The target was the ribosome maturation factor RimM from Helcococcus, possibly a single domain of it. Its binding site comprised several strands and adjoining loops, with hydrophobic side chains interspersed with polar and acidic ones.

Target sequence: MQIMNKIKVGKIINTHGIKGELKISKTGVESFDRDIPYYIGNDNIEYSIEKVRKRKDNVMITLKGFNNINKVLKFKDKDIFINEGDMIGLDDDEYYINELIDMEVYNQDNHKIGVIKDVLKYDVNDIYIVKSKDHEIMIPAVKEFILSVDLDNRKIVVKLIEGM

Starting minibinder, 70 residues: RFLMTEDALIHWVDAAFGDRLSRRSRRQLTAFLRDPDEREVVIEIPGGALRIRRDDGRFELSLIRDARRQ

Every structure and outcome described here was computationally predicted, and none was measured. Each mutant was made from, and compared with, the best design so far, called the incumbent. Edits were always to the binder, and residues numbered 120 or higher belong to the target.

## Mutant 1: Leu63Val

The first edit was Leu63Val, and predicted binding held. In the binder's fourth strand, leucine lay against target Leu120, Tyr122, Ile127 and Met138. The shorter valine reached only Leu120 and Met138, which apparently sufficed. The starting design remained the incumbent.

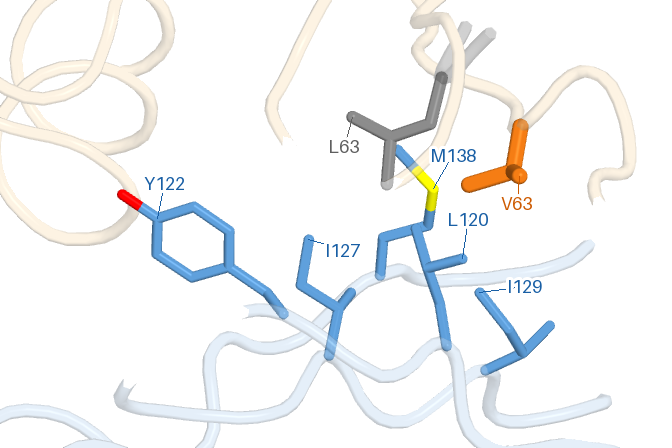
Leu63Val, with the old side chain in gray, the new one in orange, and target Leu120, Tyr122, Ile127, Ile129 and Met138 in blue. Each close-up shows one of several predicted models, with close polar atoms joined by dashes; only those that persist from model to model count as bonds in the text.

## Mutant 2: Ile64Phe

Taken alone, Ile64Phe was predicted to bind about as tightly as the incumbent and was not kept. Both side chains at this fourth-strand position only grazed target Tyr122, so the ring added no new packing.

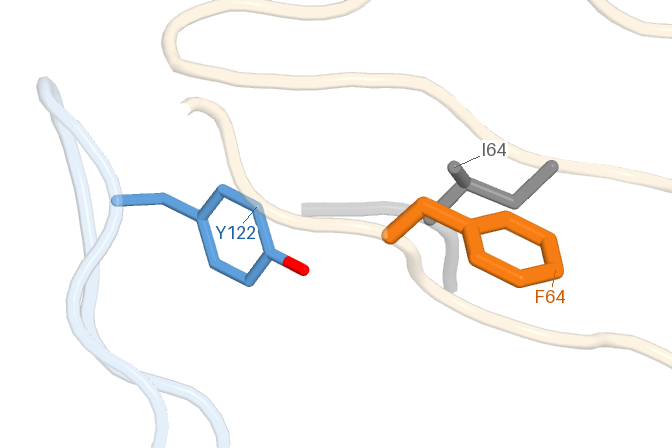
Ile64Phe beside target Tyr122.

## Mutant 3: Asp19Pro

Judged against the incumbent, the Asp19Pro mutant's modelled hold on the target was firmer, and the edit was carried forward. Neither residue at this first-helix position made lasting contact with the target, so contacts did not explain the gain. Proline may have favored a useful local backbone shape.

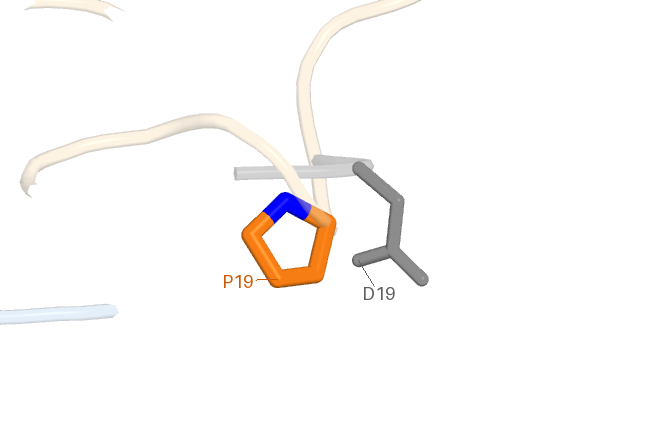
Asp19Pro, with no target residue near enough to be drawn.

## Mutant 4: His11Ala+Arg39Pro+Arg65Glu

With His11Ala+Arg39Pro+Arg65Glu, affinity was expected to stay put, and the incumbent stood. In the first helix, Ala11 gave up histidine's hydrogen bond to target Glu144 and only brushed Ile161. Loop position 39 had no stable target contact before or after. In the fourth strand, arginine's packing against Tyr122 gave way to marginal contact with Leu120 and Tyr122. Binder Ala16 also lost its backbone hydrogen bond to Asn125, suggesting that neither bond was essential.

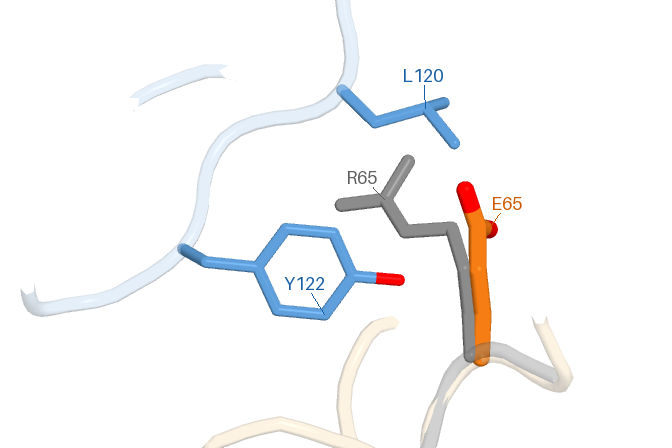
Arg65Glu near target Leu120 and Tyr122, with the old binder superimposed on the new pose.

## Mutant 5: Phe2Val+Met4Ser+Trp12Gln

For Phe2Val+Met4Ser+Trp12Gln, predicted binding worsened greatly, and the edits were dropped. In the first strand, Phe2 had covered target Ile137, Met138 and Met164, and Met4 had touched Met164. From the first helix, Trp12 had rested on Ile127, Met138, Pro140 and Met164 and hydrogen-bonded to the Met138 backbone. The mutant could not be placed reliably on the target. Loss of hydrophobic surface was a likely cause, though no single edit could be blamed.

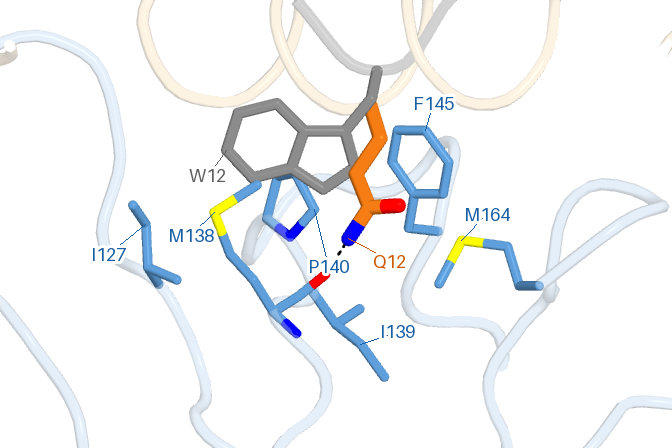
Trp12Gln among target Ile127, Met138, Pro140 and Met164.

## Mutant 6: Ala8Met

On its own, Ala8Met was predicted to bind far less tightly than the incumbent and was rejected. Ala8, in the first helix, had sat against target Ile161 and Gly163. No dependable binding arrangement emerged with methionine, whose longer side chain probably lacked room.

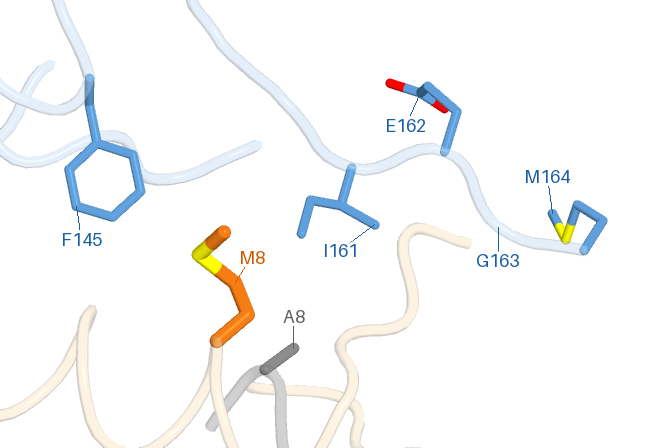
Ala8Met near target Phe145, Ile161, Gly163 and Met164.

## Mutant 7: Leu63Phe

Compared with the incumbent, Leu63Phe had a computed hold that was neither firmer nor looser, and it was not adopted. The ring retained contact with target Tyr122, Ile127 and Met138 and added Leu120. Together with the valine result, this suggested that the position accepted hydrophobic side chains of varied size.

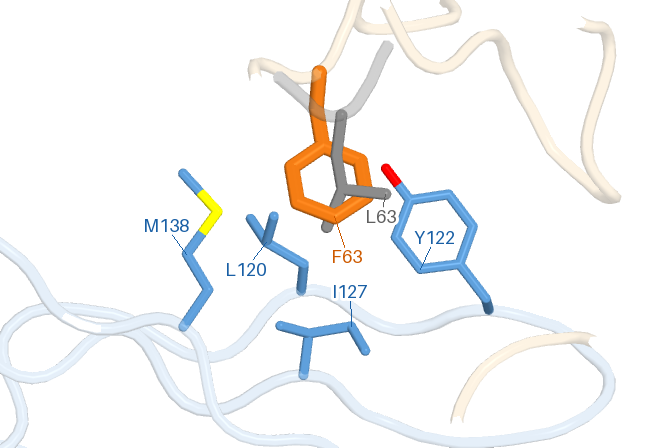
Leu63Phe with target Leu120, Tyr122, Ile127 and Met138.

## Mutant 8: Ala8Asp

With Ala8Asp, affinity was expected to fall sharply, and alanine was retained. The mutant's position on the target was uncertain. Aspartate would have brought both bulk and charge against target Ile161 and Gly163. Since uncharged methionine also fared badly, size was the simpler shared explanation.

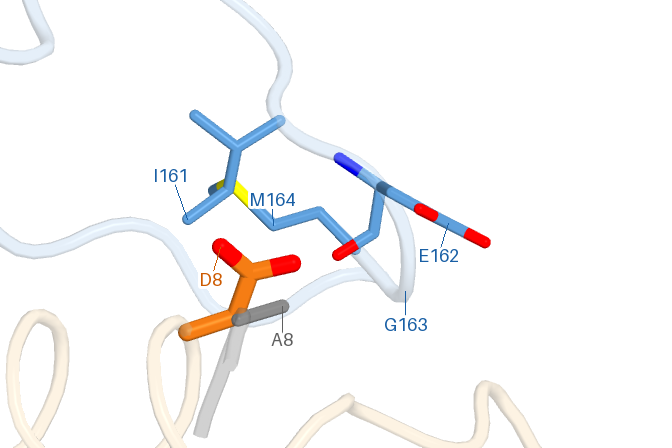
Ala8Asp beside target Ile161, Glu162, Gly163 and Met164.

## Mutant 9: His11Val

The next edit was His11Val, and predicted binding held, leaving the incumbent in place. Valine still leaned on target Ile161 but lost histidine's packing and hydrogen bond with Glu144. That polar contact again appeared dispensable.

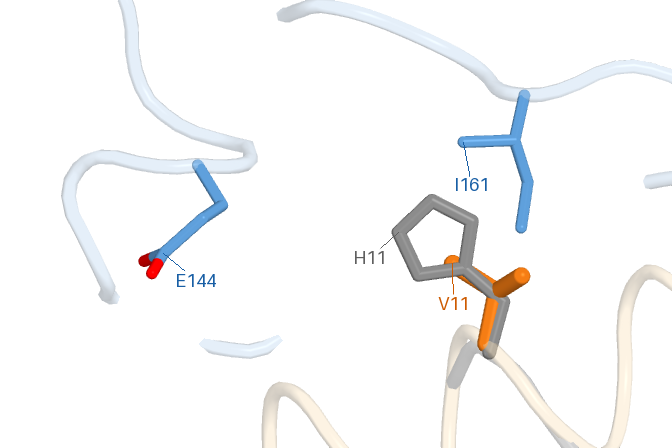
His11Val with target Glu144 and Ile161.

## Mutant 10: Thr5Gln+Ala16His+Gly47Arg

Taken together, Thr5Gln+Ala16His+Gly47Arg gave far weaker predicted binding and was discarded. Loop residue Thr5 had touched target Gly163, their backbones joined by a hydrogen bond. Ala16, in the first helix, had contacted Pro140 and bonded through its backbone to Asn125, while loop residue Gly47 had skimmed Tyr122 and Asp123. The mutant yielded no trustworthy complex. Every edit added bulk, so crowding was plausible, but its source was unresolved.

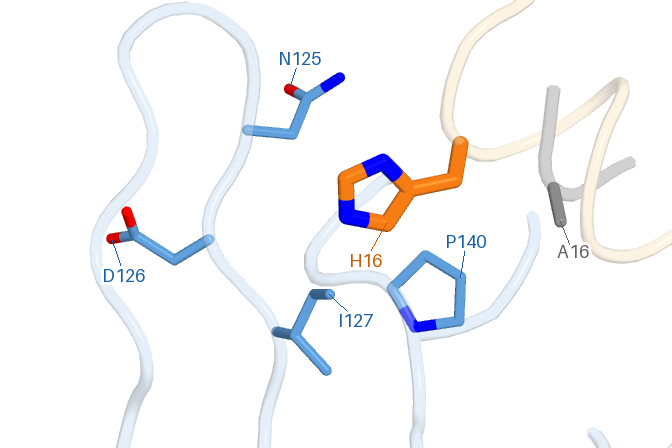
Ala16His near target Asn125, Asp126, Ile127 and Pro140.

## Mutant 11: Arg65Gln

Against the incumbent, Arg65Gln had a firmer modelled hold, and it was carried forward. Arginine had packed against target Tyr122 alone, whereas glutamine also reached Leu120. The shorter, neutral side chain may have fitted this strand surface better, outweighing the loss of the hydrogen bond between binder Ala16 and target Asn125.

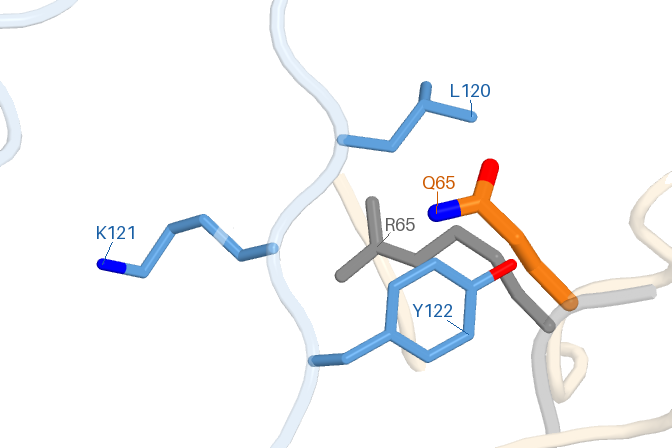
Arg65Gln beside target Leu120, Lys121 and Tyr122.

## Mutant 12: Ala16Leu

With Ala16Leu, affinity was expected to decrease, and the edit was not kept. Leucine retained target Pro140, added Ile127 and restored the backbone bond to Asn125. Elsewhere, binder Phe2 gained Ile129 and Glu136, and Ala8 gained Met164, but Phe2, Met4 and Trp12 all lost Met164. The larger side chain seemed to gain local contact by shifting the rest of the interface.

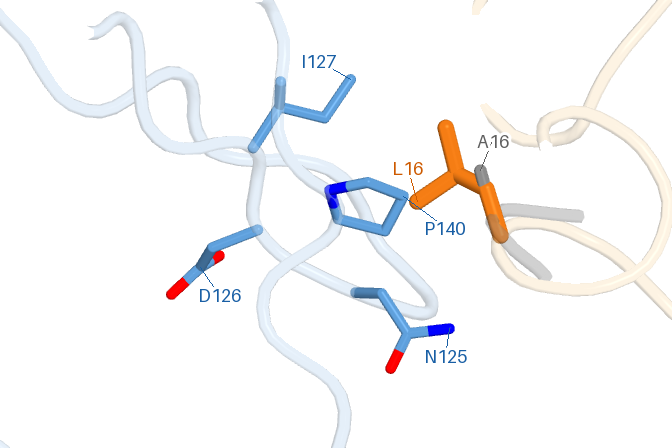
Ala16Leu near target Asn125, Ile127 and Pro140, with the old binder superimposed on the new pose.

## Mutant 13: Ala8Phe+Leu63Phe+Gln65Ala

For Ala8Phe+Leu63Phe+Gln65Ala, predicted binding worsened greatly, and the incumbent stood. No reliable bound structure was obtained. Leu63Phe alone had been tolerated, and a ring crowding target Ile161 and Gly163 would fit the earlier results at position 8. However, removing glutamine's packing against Leu120 and Tyr122 could also have contributed.

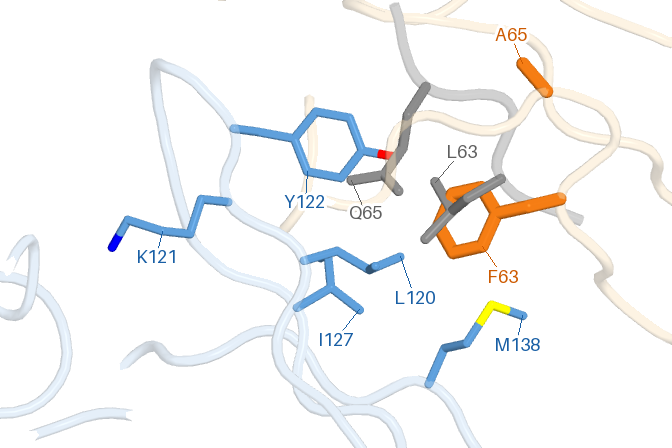
Leu63Phe and Gln65Ala with target Leu120, Tyr122, Ile127 and Met138.

## Mutant 14: Met4Leu

Taken alone, Met4Leu was predicted to bind more tightly and became the incumbent. Leucine contacted target Met164 as methionine had, and binder Ala16 regained its backbone bond to Asn125. The less flexible side chain may have steadied the first strand, although its own contacts offered no clear explanation.

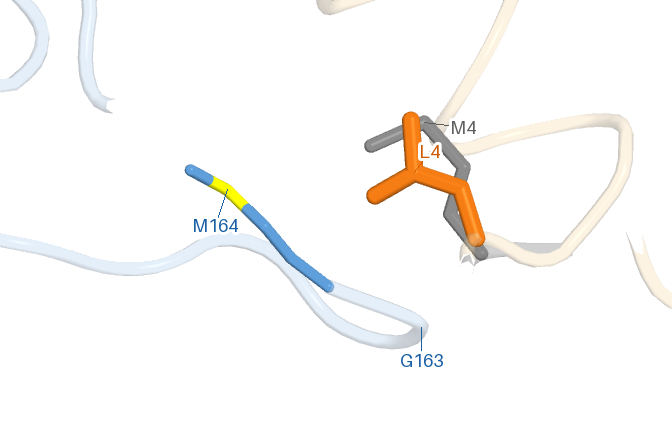
Met4Leu beside target Gly163 and Met164.

## Mutant 15: Phe17Ile

Judged against the incumbent, the Phe17Ile mutant's computed hold was looser, so phenylalanine stayed. Its ring had extended from the first helix to target Tyr122, whereas isoleucine made no persistent contact. Binder Trp12 also lost Met164. The aromatic side chain's reach probably helped seat the helix.

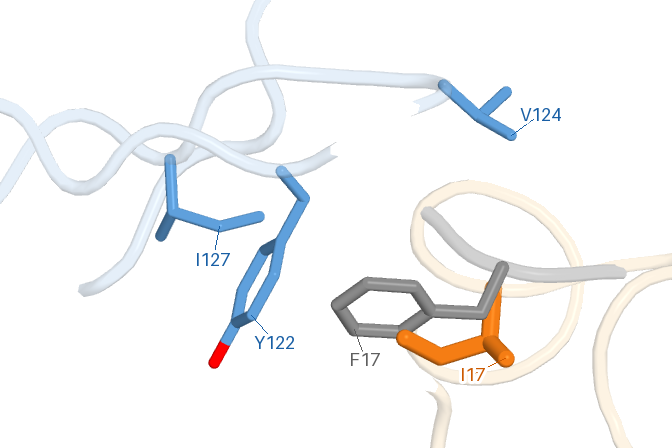
Phe17Ile with target Tyr122, Val124 and Ile127.

## Mutant 16: Arg20Ala+Leu29Phe+Pro46Arg

With Arg20Ala+Leu29Phe+Pro46Arg, affinity was expected to increase, and all three edits were carried forward. Ala20 preserved the first helix's contact with target Val124, and position 29, in the second helix, had no stable target contact in either form. Loop residue Pro46 had only grazed Tyr122, whereas arginine lay against Asp123. Binder Leu4 lost contact with Met164. Attraction between Arg46 and the acidic Asp123 may have helped, but no edit was tested separately.

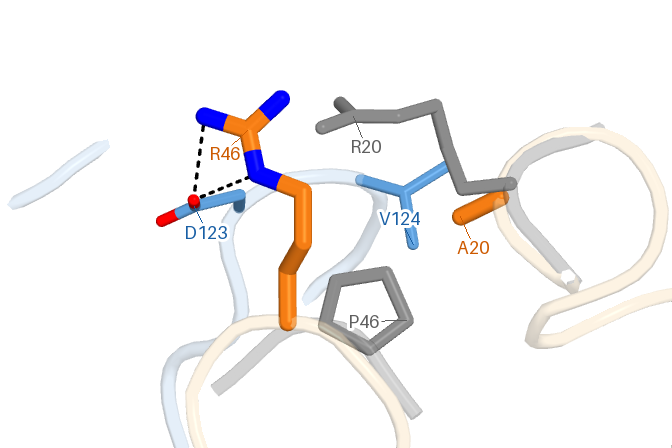
Arg20Ala and Pro46Arg near target Asp123 and Val124.

## Mutant 17: Ala15Pro

The edit here was Ala15Pro, and predicted binding worsened greatly, so it was rejected. Proline kept alanine's contact with target Phe145 and added Glu144. However, binder Arg1 lost a backbone hydrogen bond with Glu136, and Trp12 lost Met164. Proline lacks the amide hydrogen needed for helical bonding and probably distorted this part of the first helix.

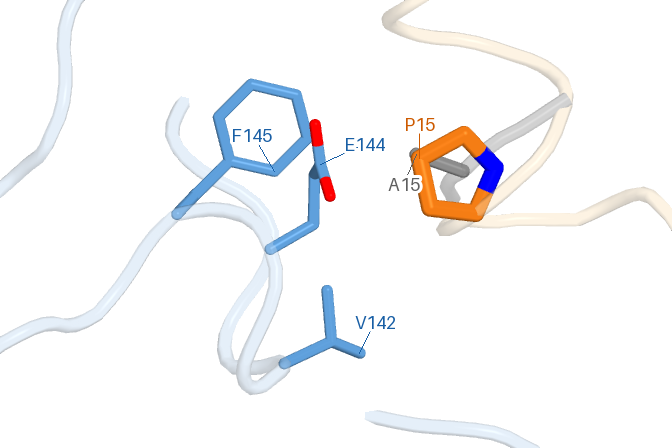
Ala15Pro beside target Val142, Glu144 and Phe145.

## Mutant 18: Ala8Gly+Leu63Phe+Gln65Met

The Ala8Gly+Leu63Phe+Gln65Met mutant was predicted to bind far less tightly and was not kept. Gly8 only brushed target Ile161 and Glu162, while Phe63 preserved leucine's contacts. Met65 lost glutamine's packing against Leu120 and Tyr122 and its hydrogen bond to the Lys121 backbone. Binder Arg1 and Trp12 again lost Glu136 and Met164, respectively. Glycine's poor packing and low helix propensity, the loss of glutamine, or both could have been responsible.

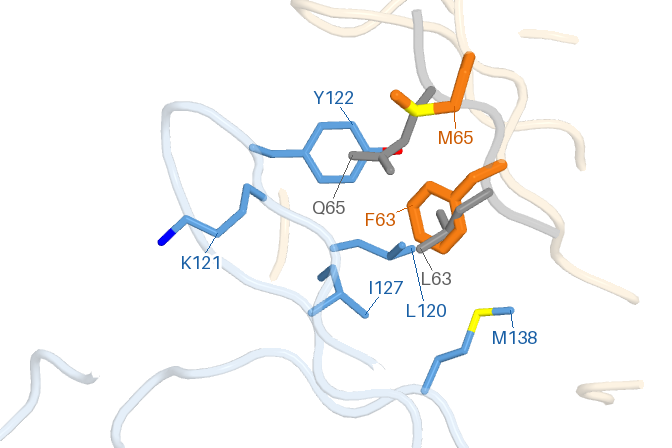
Leu63Phe and Gln65Met with target Leu120, Lys121, Tyr122, Ile127 and Met138.

## The resulting design

The best design was mutant 16, carrying Met4Leu+Asp19Pro+Arg20Ala+Leu29Phe+Pro46Arg+Arg65Gln. Its predicted binding was far better than the starting design's, and its interface was modelled with confidence.

Final sequence: RFLLTEDALIHWVDAAFGPALSRRSRRQFTAFLRDPDEREVVIEIRGGALRIRRDDGRFELSLIQDARRQ

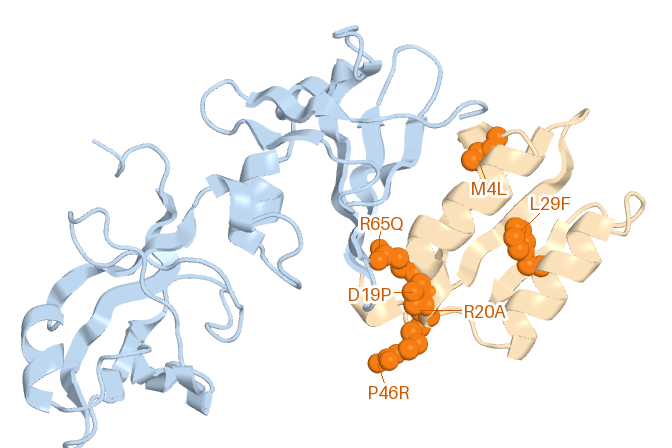
The final complex, with the target in pale blue, the binder in pale orange, and side chains that differ from the start as orange spheres.

The predictions favored a binder that covered the target's hydrophobic surface with large nonpolar side chains. Phe2 and Trp12 gathered around target Met138 and Met164, while Phe17 and Leu63 covered Tyr122 and Ile127. Alanine was preferred over the alternatives tried at positions 8, 15 and 16, where the first helix met Ile161, Phe145 and Pro140. Leucine at 4, proline at 19 and glutamine at 65 each improved predicted binding, as did Ala20, Phe29 and Arg46 as a group. Positions 11, 63 and 64 tolerated the hydrophobic replacements tested.

The predictions argued against enlarging positions 8 or 16, placing proline at 15, replacing the ring at 17 with isoleucine, or trimming the hydrophobic side chains at 2, 4 and 12 together.